# Antibody replacements against a bacterial SnoaL-like domain

The target, a SnoaL-like domain-containing protein: MDAAEIVTAYWKAARARDWAGFGELLADDVVYELPQTRERVRGREAYVRFNAEYPGDWDIEPIRITGDARHAASWMRFTVDGAEQTQVGFFELDDTGRIARIADFWPTPYEPPLGREHLVERY

The starting antibody Fv: VH: QVQLVQSGAEVKKPGESVKVSCKASGYTLVPNRIHWVRQAPGQGLEWMGWINLDLGLAQYNEKFKGRVTITADKSTSTAYMELSSLRSEDTAVYYCARYDVLDDYWGQGTTVTVSS VL: DIQMTQSPSSLSASVGDRVTITCKASQNIYGLLAWYQQKPGKAPKLLISSWDPLQSGVPSRFSGSGSGTDFTLTISSLQPEDFATYFCQQERKGTYTFGQGTKVEIK

In silico complex, binder last:
């Protein structure tokens, strides 16, 4: 399986709240980072708990997952309580084919700069 | 190529136990789980539980909790399902199966007959 | 526990008919529902995956729809090889509960 297939299984397990299956895809010493907040979680058990304790009746769906033998990126639609968010993530497998490193991004919408309205359309 | 080969048919009396084996071969799927699913004559499919062959972790259908034990021998890539305190309604074909995001693979089935 | 209720339990149809089978979950399973086909004496076969709705080799006459708790399998024009039993299966929380099945018989 390539990294895109592993990351697809990872998001399916999270969506399902199959935390055992979620953990089975992780390296024992996985490192998860949120660069936007400078937070880090180390280890499979801690990272599984980090996800399992996320509150709300949320859902997550793929927009695009792409990768090669070792690395993948995900672009996901996240929803909770009617609010939609975007997830962008970067994943690296170890030599056993398990996810060893994750960089997780949650971009916040912002108002476009003034002065370029003639170059774009809003959607 | 993924293959699942199960042990042969069994005839049992009520109150006895049965242990069915499932040998997996071919490339390893992730998660590395073997599922057990049964089907009584003329009836539907009933998921019994799974075991992870690497970790030895198992999860069970609550209906069978207390009567079913699913184990694994990692050295032989073999899963086992043992059902105790058999009743006539446990007469069924017992399948092992593997699932991933792309495909499913099933053993040939093991017929277990429970009769007095 | 998540219970799956499938209807009808059986139906009779002719080649060329449109067939609809429904499956209802006792609680929200999002889109985590798969459909299986089983012919007599054979193991079940995955027809529509919960994550990838188009399985390789599945004819376009088969389609799945729904989310949350209510799901439908549709066969737009029944063919002779489609006379079988169909099962839905939920995949939430590491459990894999099946519906009771729908037998599609020749009229």
């Amino acid at each position: 399986m390539d990294a895109a297939e592993i990351v697809t299984a990872y998001w399916k397990a999270a969506r399902a709240r199959d935390w055992a299956g979620f953990g089975e895809l992780l390296a024992d010493d996985v490192v998860y980072e949120l660069p936007q907040t400078r937070e880090r979680v180390r280890g499979r058990e801690a990272y599984v708990r980090f996800n399992a304790e996320y509150p709300g009746d949320w859902d997550i769906e793929p927009i695009r997952i792409t990768g090669d033998a070792r690395h993948a990126a995900s672009w996901m639609r996240f929803t909770v309580d009617g609010a939609e968010q975007t997830q962008v993530g970067f994943f690296e497998l170890d030599d056993t084919g398990r996810i060893a490193r994750i960089a997780d991004f949650w971009p916040t919408p912002y108002e476009p700069p003034l002065g370029r309205e003639h170059l774009v359309e809003r959607y | 190529q993924v293959q699942l080969v199960q042990s042969g048919a069994e005839v049992k009396k009520p109150g006895e136990s049965v242990k069915v084996s499932c040998k997996a071969s071919g490339y390893t799927l992730v998660p590395n789980r073997i599922h057990w699913v049964r089907q009584a004559p003329g009836q539907g499919l009933e998921w019994m539980g799974w075991i992870n062959l690497d970790l030895g972790l198992a999860q069970y259908n609550e209906k069978f909790k207390g009567r079913v034990t699913i184990t694994a021998d990692k050295s032989t890539s073999t899963a086992y399902m043992e059902l105790s305190s058999l009743r006539s309604e446990d007469t069924a074909v017992y399948y092992c199966a593997r699932y991933d995001v792309l495909d499913d693979y099933w053993g040939q089935g093991t017929t277990v007959t429970v009769s007095s | 526990d998540i219970q799956m209720t499938q209807s009808p339990s059986s139906l009779s149809a002719s080649v060329g008919d449109r067939v609809t089978i429904t499956c209802k979950a006792s609680q929200n399973i999002y889109g985590l529902l798969a459909w299986y086909q089983q012919k007599p004496g054979k193991a079940p076969k995955l027809l529509i995956s919960s994550w990838d709705p188009l399985q390789s080799g599945v004819p376009s006459r088969f389609s799945g729809s729904g989310s949350g708790t209510d799901f439908t399998l549709t066969i737009s024009s029944l063919q002779p090889e489609d006379f079988a039993t169909y099962f839905c299966q939920q995949e939430r929380k590491g459990t894999y509960t099946f519906g009771q099945g729908t037998k599609v018989e020749i009229k």

The site is a largely helical surface carrying basic Lys12, Arg15 and Arg98, acidic Asp18, Glu24 and Asp57, and hydrophobic Leu25 and Pro62. Antibody residues are marked HC (heavy chain) or LC (light chain), numbered sequentially along each chain; unmarked residues are the target's.

All structures and binding changes here are computed predictions, not laboratory measurements. Each candidate is built from and compared with the reference, the best design so far.

## Candidate 1

Problem: What does LC p.Arg92Glu do in CDR-L3?

Solution: Predicted binding is essentially unchanged, so the reference stays. LC Arg92 rests against Ala16, close to the like-charged Arg17, whereas glutamate only grazes both. Relief of repulsion may offset the lost packing.

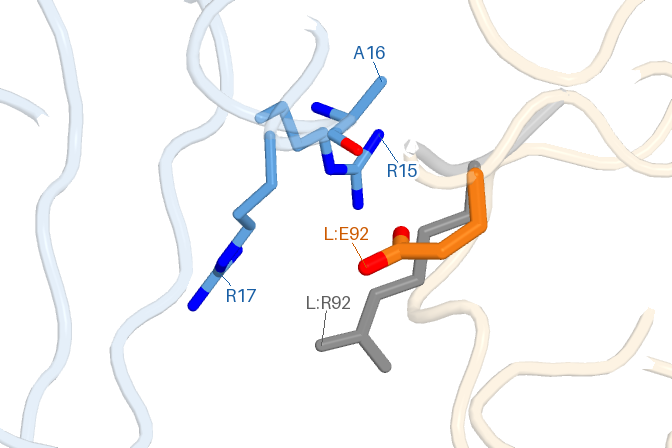
LC p.Arg92Glu near Arg15, Ala16 and Arg17, with the old side chain gray, the new one orange and target residues blue. Only one of the repeated predictions is pictured each time, with dashes for its possible hydrogen bonds; the text follows the consensus of the predictions, so the two can differ.

## Candidate 2

Problem: How do LC p.Gly31Asp (CDR-L1) and LC p.Trp51Phe (CDR-L2) fare together?

Solution: The pair is predicted to diminish binding sharply and is dropped. LC Gly31 brushes Arg15, while LC Trp51 lies against Thr8, Trp11, Lys12, Arg15 and Pro62. The candidate has no reliable pose. A smaller ring may underfill that patch, or aspartate may crowd the loop.

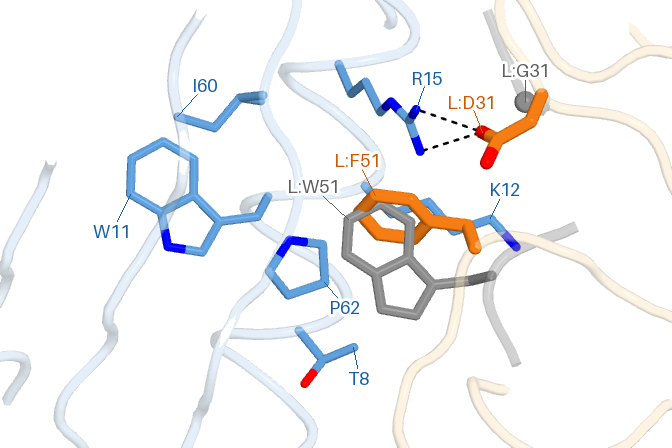
LC p.Gly31Asp and LC p.Trp51Phe near Trp11, Lys12, Arg15 and Pro62.

## Candidate 3

Problem: What follows from HC p.Asp54Tyr (CDR-H2) with LC p.Gly31Phe (CDR-L1)?

Solution: Predicted binding is far weaker, and neither is kept. Tyrosine cannot reproduce the HC Asp54 salt bridge with Arg98, and phenylalanine adds bulk beside Arg15. Either could be responsible, and no dependable pose emerges.

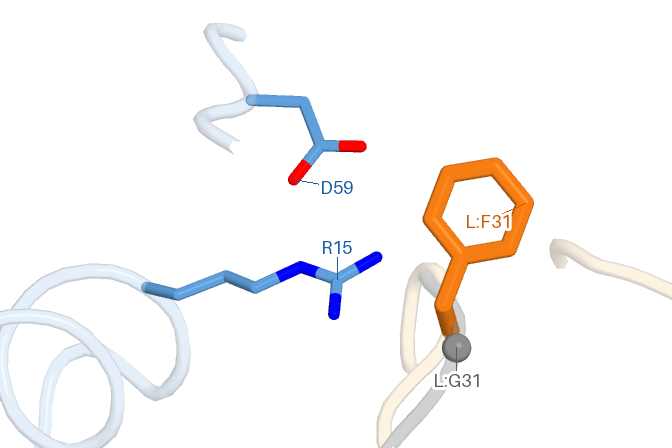
LC p.Gly31Phe near Arg15 and Asp59.

## Candidate 4

Problem: What about LC p.Tyr30Phe (CDR-L1) with LC p.Gly94Pro (CDR-L3)?

Solution: The modelled interface deteriorates severely, so the reference stands. LC Tyr30 contacts Arg17 and Asp59 and hydrogen-bonds to Asp57; LC Gly94 skims Asp18. Losing the hydroxyl or stiffening the backbone could each hurt, but the candidate's pose is too uncertain to interpret.

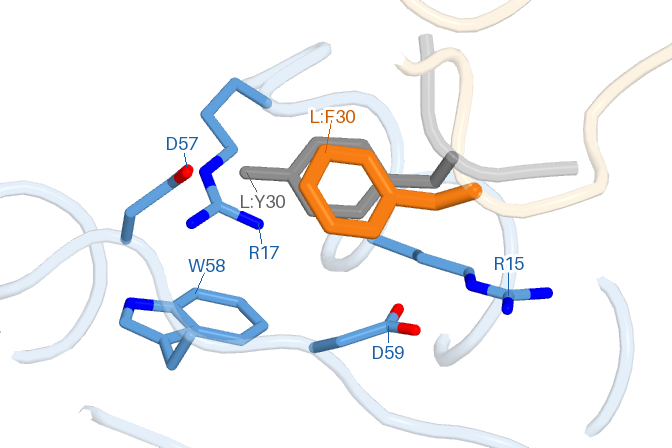
LC p.Tyr30Phe near Arg17, Asp57 and Asp59.

## Candidate 5

Problem: What does LC p.Leu32Asp do in CDR-L1?

Solution: It is predicted to boost binding greatly and becomes the reference. Leucine lies against Lys12, Arg15 and Ala16; aspartate keeps the latter two contacts and forms a salt bridge with Arg15. That arginine also gains hydrogen bonds with the LC Gly31 backbone, LC Ser50 and, through its own backbone, LC Arg92, while HC Asn52 loses its packing on Glu24. The acid appears to organize a polar network around Arg15.

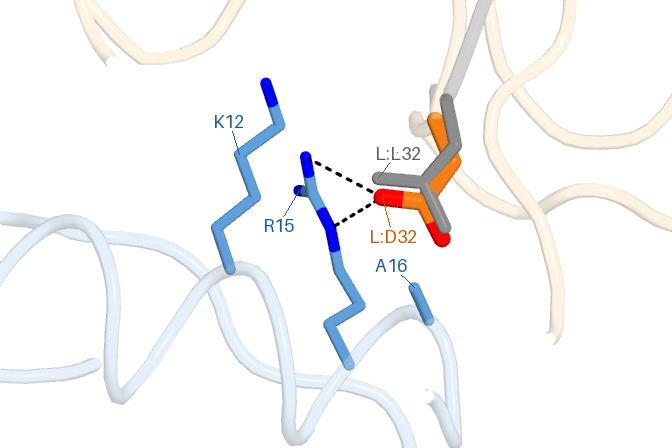
LC p.Leu32Asp near Lys12, Arg15 and Ala16.

## Candidate 6

Problem: How does HC p.Asp100Gly fare in CDR-H3?

Solution: The modelled interface holds steady, and the replacement is not adopted. Aspartate just reaches Met1 and Lys12, glycine only Lys12, suggesting that this side chain contributes little.

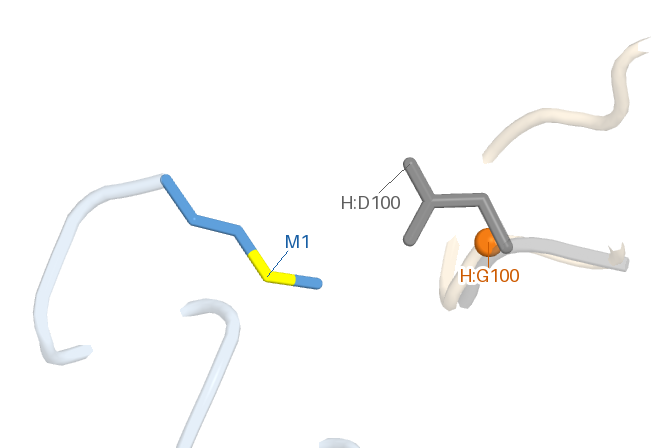
HC p.Asp100Gly near Met1.

## Candidate 7

Problem: What follows from LC p.Lys93Gly in CDR-L3?

Solution: This candidate is expected to be a weaker binder and is set aside. The main-chain hydrogen bond with Ala16 survives, but lysine's packing against Arg17 disappears. That loss, or a looser loop, may explain the decline.

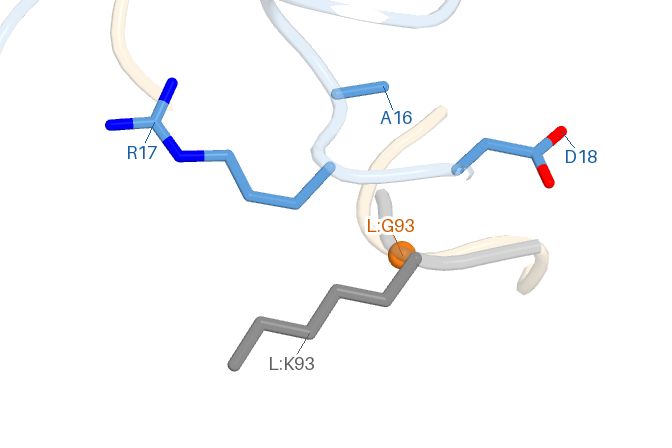
LC p.Lys93Gly near Ala16, Arg17 and Asp18.

## Candidate 8

Problem: What does LC p.Asn28Gly do in CDR-L1?

Solution: Predicted binding is weaker, so asparagine stays. It only grazes Asp57, and glycine makes no consistent contact, yet the neighbors shift. LC Asp32 loses its Arg15 salt bridge and Ala16 contact, and LC Gly31 its Arg15 hydrogen bond. LC Tyr30 gains contacts with Arg15 and Arg17, but LC Glu91 approaches the like-charged Asp18. Asparagine probably helps shape the loop.

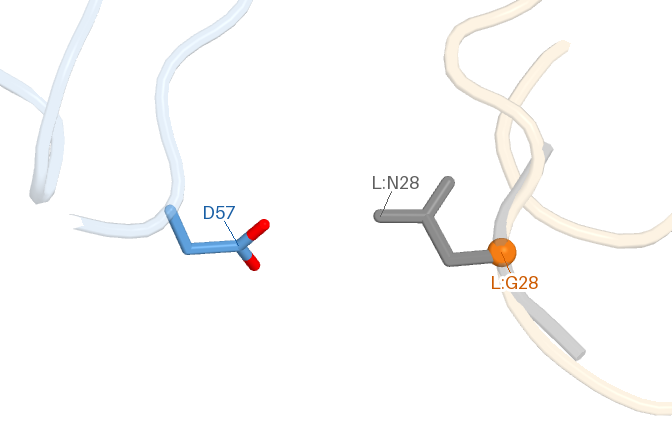
LC p.Asn28Gly near Asp57.

## Candidate 9

Problem: How does HC p.Pro31Phe fare in CDR-H1?

Solution: Predicted binding stays about level, and the reference is retained. Proline brushes Glu24, whereas phenylalanine settles against Gly21 and Leu25, and HC Asn52 regains packing on Glu24. The contacts do not explain why this brings no benefit.

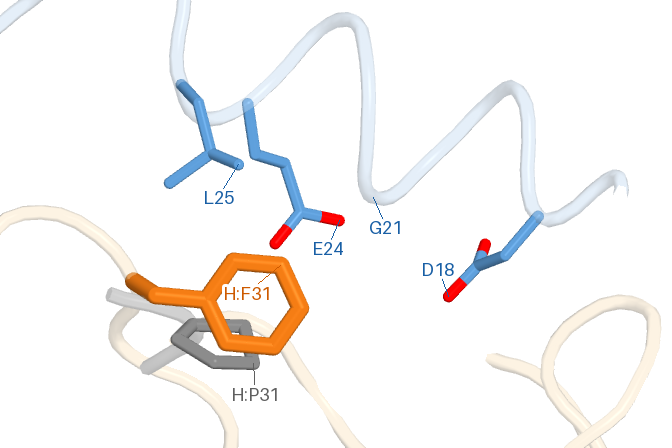
HC p.Pro31Phe near Gly21, Glu24 and Leu25.

## Candidate 10

Problem: What follows from HC p.Arg33Leu in CDR-H1?

Solution: The replacement is predicted to diminish binding drastically and is discarded. HC Arg33 forms salt bridges with both Asp18 and Glu24, which leucine cannot do. No trustworthy pose remains, suggesting that this charge anchors the heavy chain.

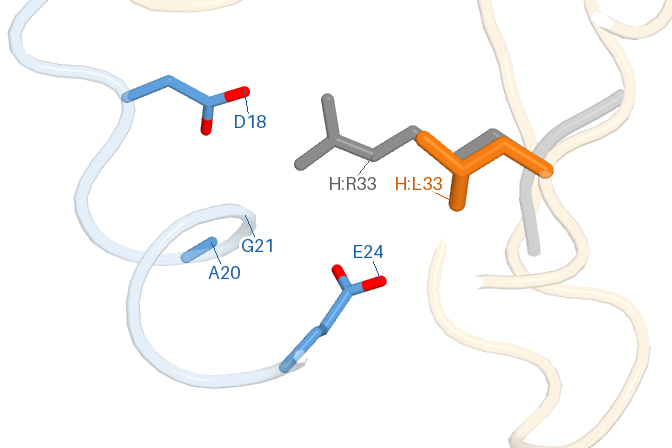
HC p.Arg33Leu superposed on the reference pose, near Asp18 and Glu24.

## Candidate 11

Problem: What about LC p.Tyr30Asn (CDR-L1) with LC p.Trp51Gln (CDR-L2)?

Solution: The modelled interface deteriorates greatly, and both are dropped. Asparagine trades tyrosine's Asp57 contacts for hydrogen bonds to Asp59 and the Trp58 backbone. Glutamine keeps only Lys12 from tryptophan's broad patch. LC Ser50 switches its hydrogen bond from Arg15 to Lys12, and LC Gly31 loses its bond to Arg15. Lost aromatic packing is a plausible cause, though neither replacement is tested alone.

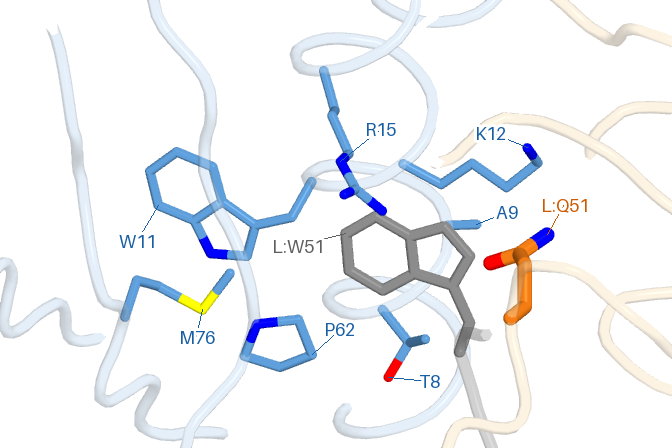
LC p.Trp51Gln near Thr8, Trp11, Lys12, Arg15 and Pro62.

## Candidate 12

Problem: What does HC p.Asn52Pro do in CDR-H2?

Solution: The candidate is expected to bind about as well as the reference, which stays. Asparagine's hydrogen bond to Glu24 gives way to a glancing contact, while HC Asp54 gains a salt bridge with Arg98, perhaps in compensation.

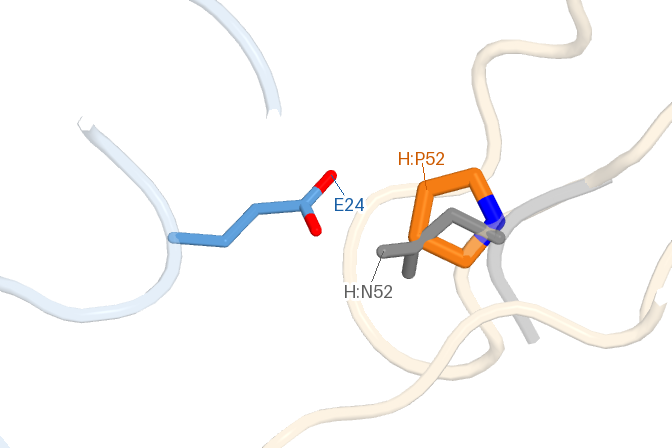
HC p.Asn52Pro near Glu24.

## Candidate 13

Problem: How does LC p.Gly94Glu fare in CDR-L3?

Solution: Predicted binding is much weaker, so glycine remains. It sits at the edge of Asp18, and with glutamate no reliable pose is found. The position may need glycine's small size or flexibility, with charge repulsion a possible extra cost.

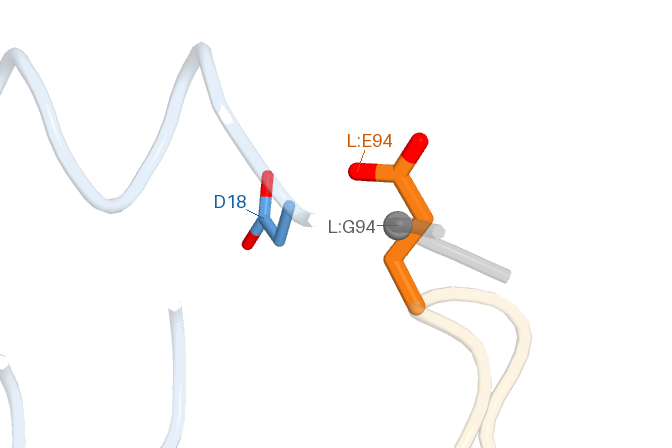
LC p.Gly94Glu near Asp18.

## Candidate 14

Problem: What follows from HC p.Leu55Phe in CDR-H2?

Solution: The modelled interface improves, making this the reference. Leucine contacts only Glu24; phenylalanine also reaches Arg44 and Arg98, plausibly because a flat ring suits arginine side chains. HC Asp54 now bridges to Arg98, HC Asn52 rests on Glu24, and HC Leu102 meets Glu5.

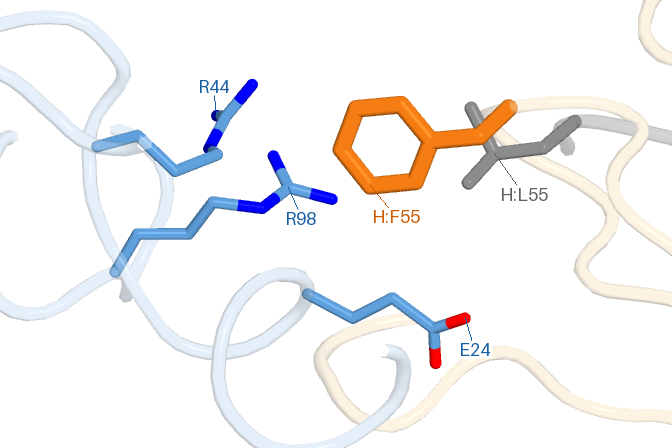
HC p.Leu55Phe near Glu24, Arg44 and Arg98.

## Candidate 15

Problem: What about HC p.Asp100Leu with HC p.Leu102Phe, both in CDR-H3?

Solution: Predicted binding is stronger, and both enter the reference. HC position 100 exchanges a faint contact with Lys12 for one with Glu5. HC Phe102 keeps leucine's Glu5 contact and adds Thr8. Fuller coverage of this helix may help, but neither replacement can be credited separately.

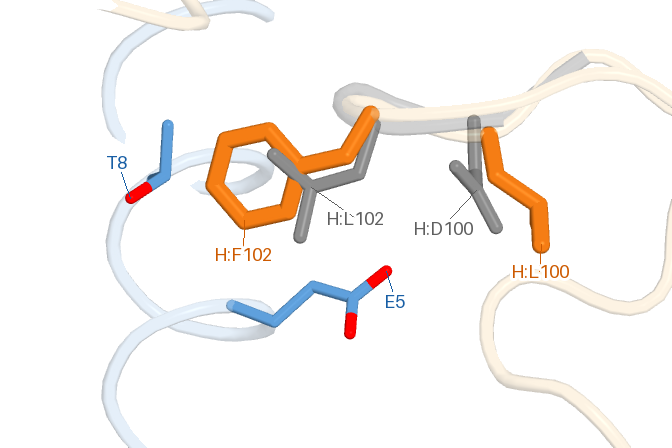
HC p.Asp100Leu and HC p.Leu102Phe near Glu5 and Thr8.

## Candidate 16

Problem: What does LC p.Gly94Trp do in CDR-L3?

Solution: A far weaker binder is expected, and the reference stands. Tryptophan presses against Asp18, which glycine merely skims, but HC Phe102 loses Thr8, and LC Tyr30 and LC Asp32 lose packing on Arg15. Since proline (in a pair), glutamate and tryptophan all fare poorly, this position probably needs glycine's compactness or backbone freedom.

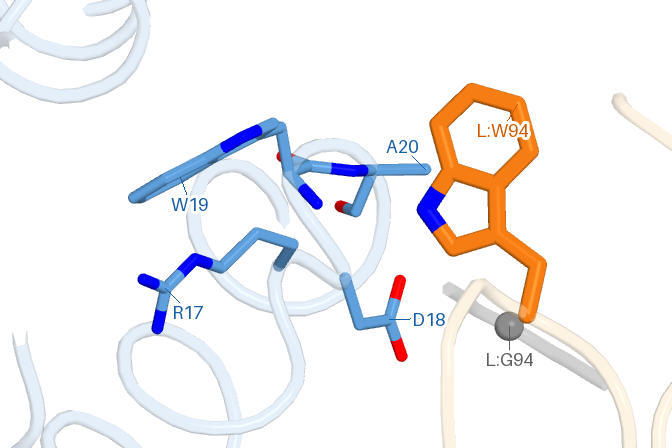
LC p.Gly94Trp near Arg17, Asp18 and Trp19.

## Candidate 17

Problem: How do LC p.Glu91Asp and LC p.Arg92Leu fare together in CDR-L3?

Solution: They are predicted to diminish binding and are not kept. Aspartate preserves the Lys12 salt bridge. Leucine keeps the Ala16 contact and removes the like charge near Arg17, but loses the hydrogen bond to the Arg15 backbone. LC Tyr30 gains Arg17, while LC Gly31 loses its Arg15 bond and LC Asp32 its Ala16 contact. Either replacement may loosen the network around Arg15.

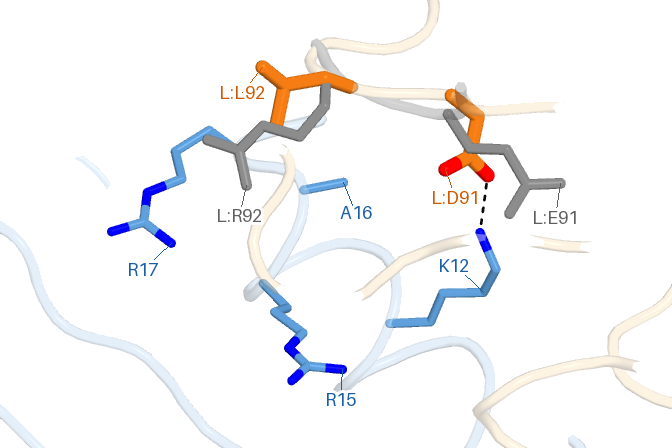
LC p.Glu91Asp and LC p.Arg92Leu near Lys12, Arg15, Ala16 and Arg17.

## The resulting design

The best design is Candidate 15: VH: QVQLVQSGAEVKKPGESVKVSCKASGYTLVPNRIHWVRQAPGQGLEWMGWINLDFGLAQYNEKFKGRVTITADKSTSTAYMELSSLRSEDTAVYYCARYLVFDDYWGQGTTVTVSS VL: DIQMTQSPSSLSASVGDRVTITCKASQNIYGDLAWYQQKPGKAPKLLISSWDPLQSGVPSRFSGSGSGTDFTLTISSLQPEDFATYFCQQERKGTYTFGQGTKVEIK

It carries LC p.Leu32Asp, HC p.Leu55Phe, HC p.Asp100Leu and HC p.Leu102Phe. Its interface is modelled with confidence, and predicted binding is far stronger than at the start.

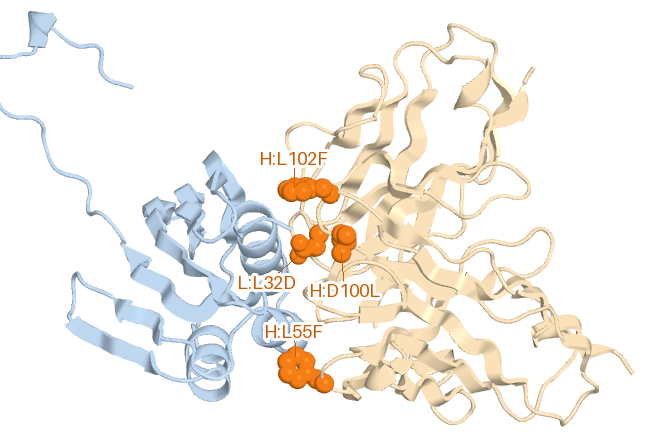
The final complex, with the target pale blue, the antibody pale orange and side chains that differ from the start as orange spheres.

## What this target wants

The predictions favor matched charges: aspartate at LC 32 for Arg15, and arginine at HC 33 for Asp18 and Glu24. LC Glu91 also pairs with Lys12, and HC Asp54 with Arg98, though neither is tested alone.

They also favor well-placed aromatics: HC Phe55 against Glu24 and Arg44, and HC Phe102, alongside HC Leu100, over Glu5 and Thr8. LC Trp51 on the Trp11 and Pro62 patch and LC Tyr30 by Asp57 look worth keeping, on evidence from paired replacements only.

They disfavor adding a side chain at LC Gly94, and possibly at LC Gly31, or stripping LC Asn28 or LC Lys93 to glycine. Extra contact alone is no guarantee of predicted gain, especially when it disturbs the network around Arg15.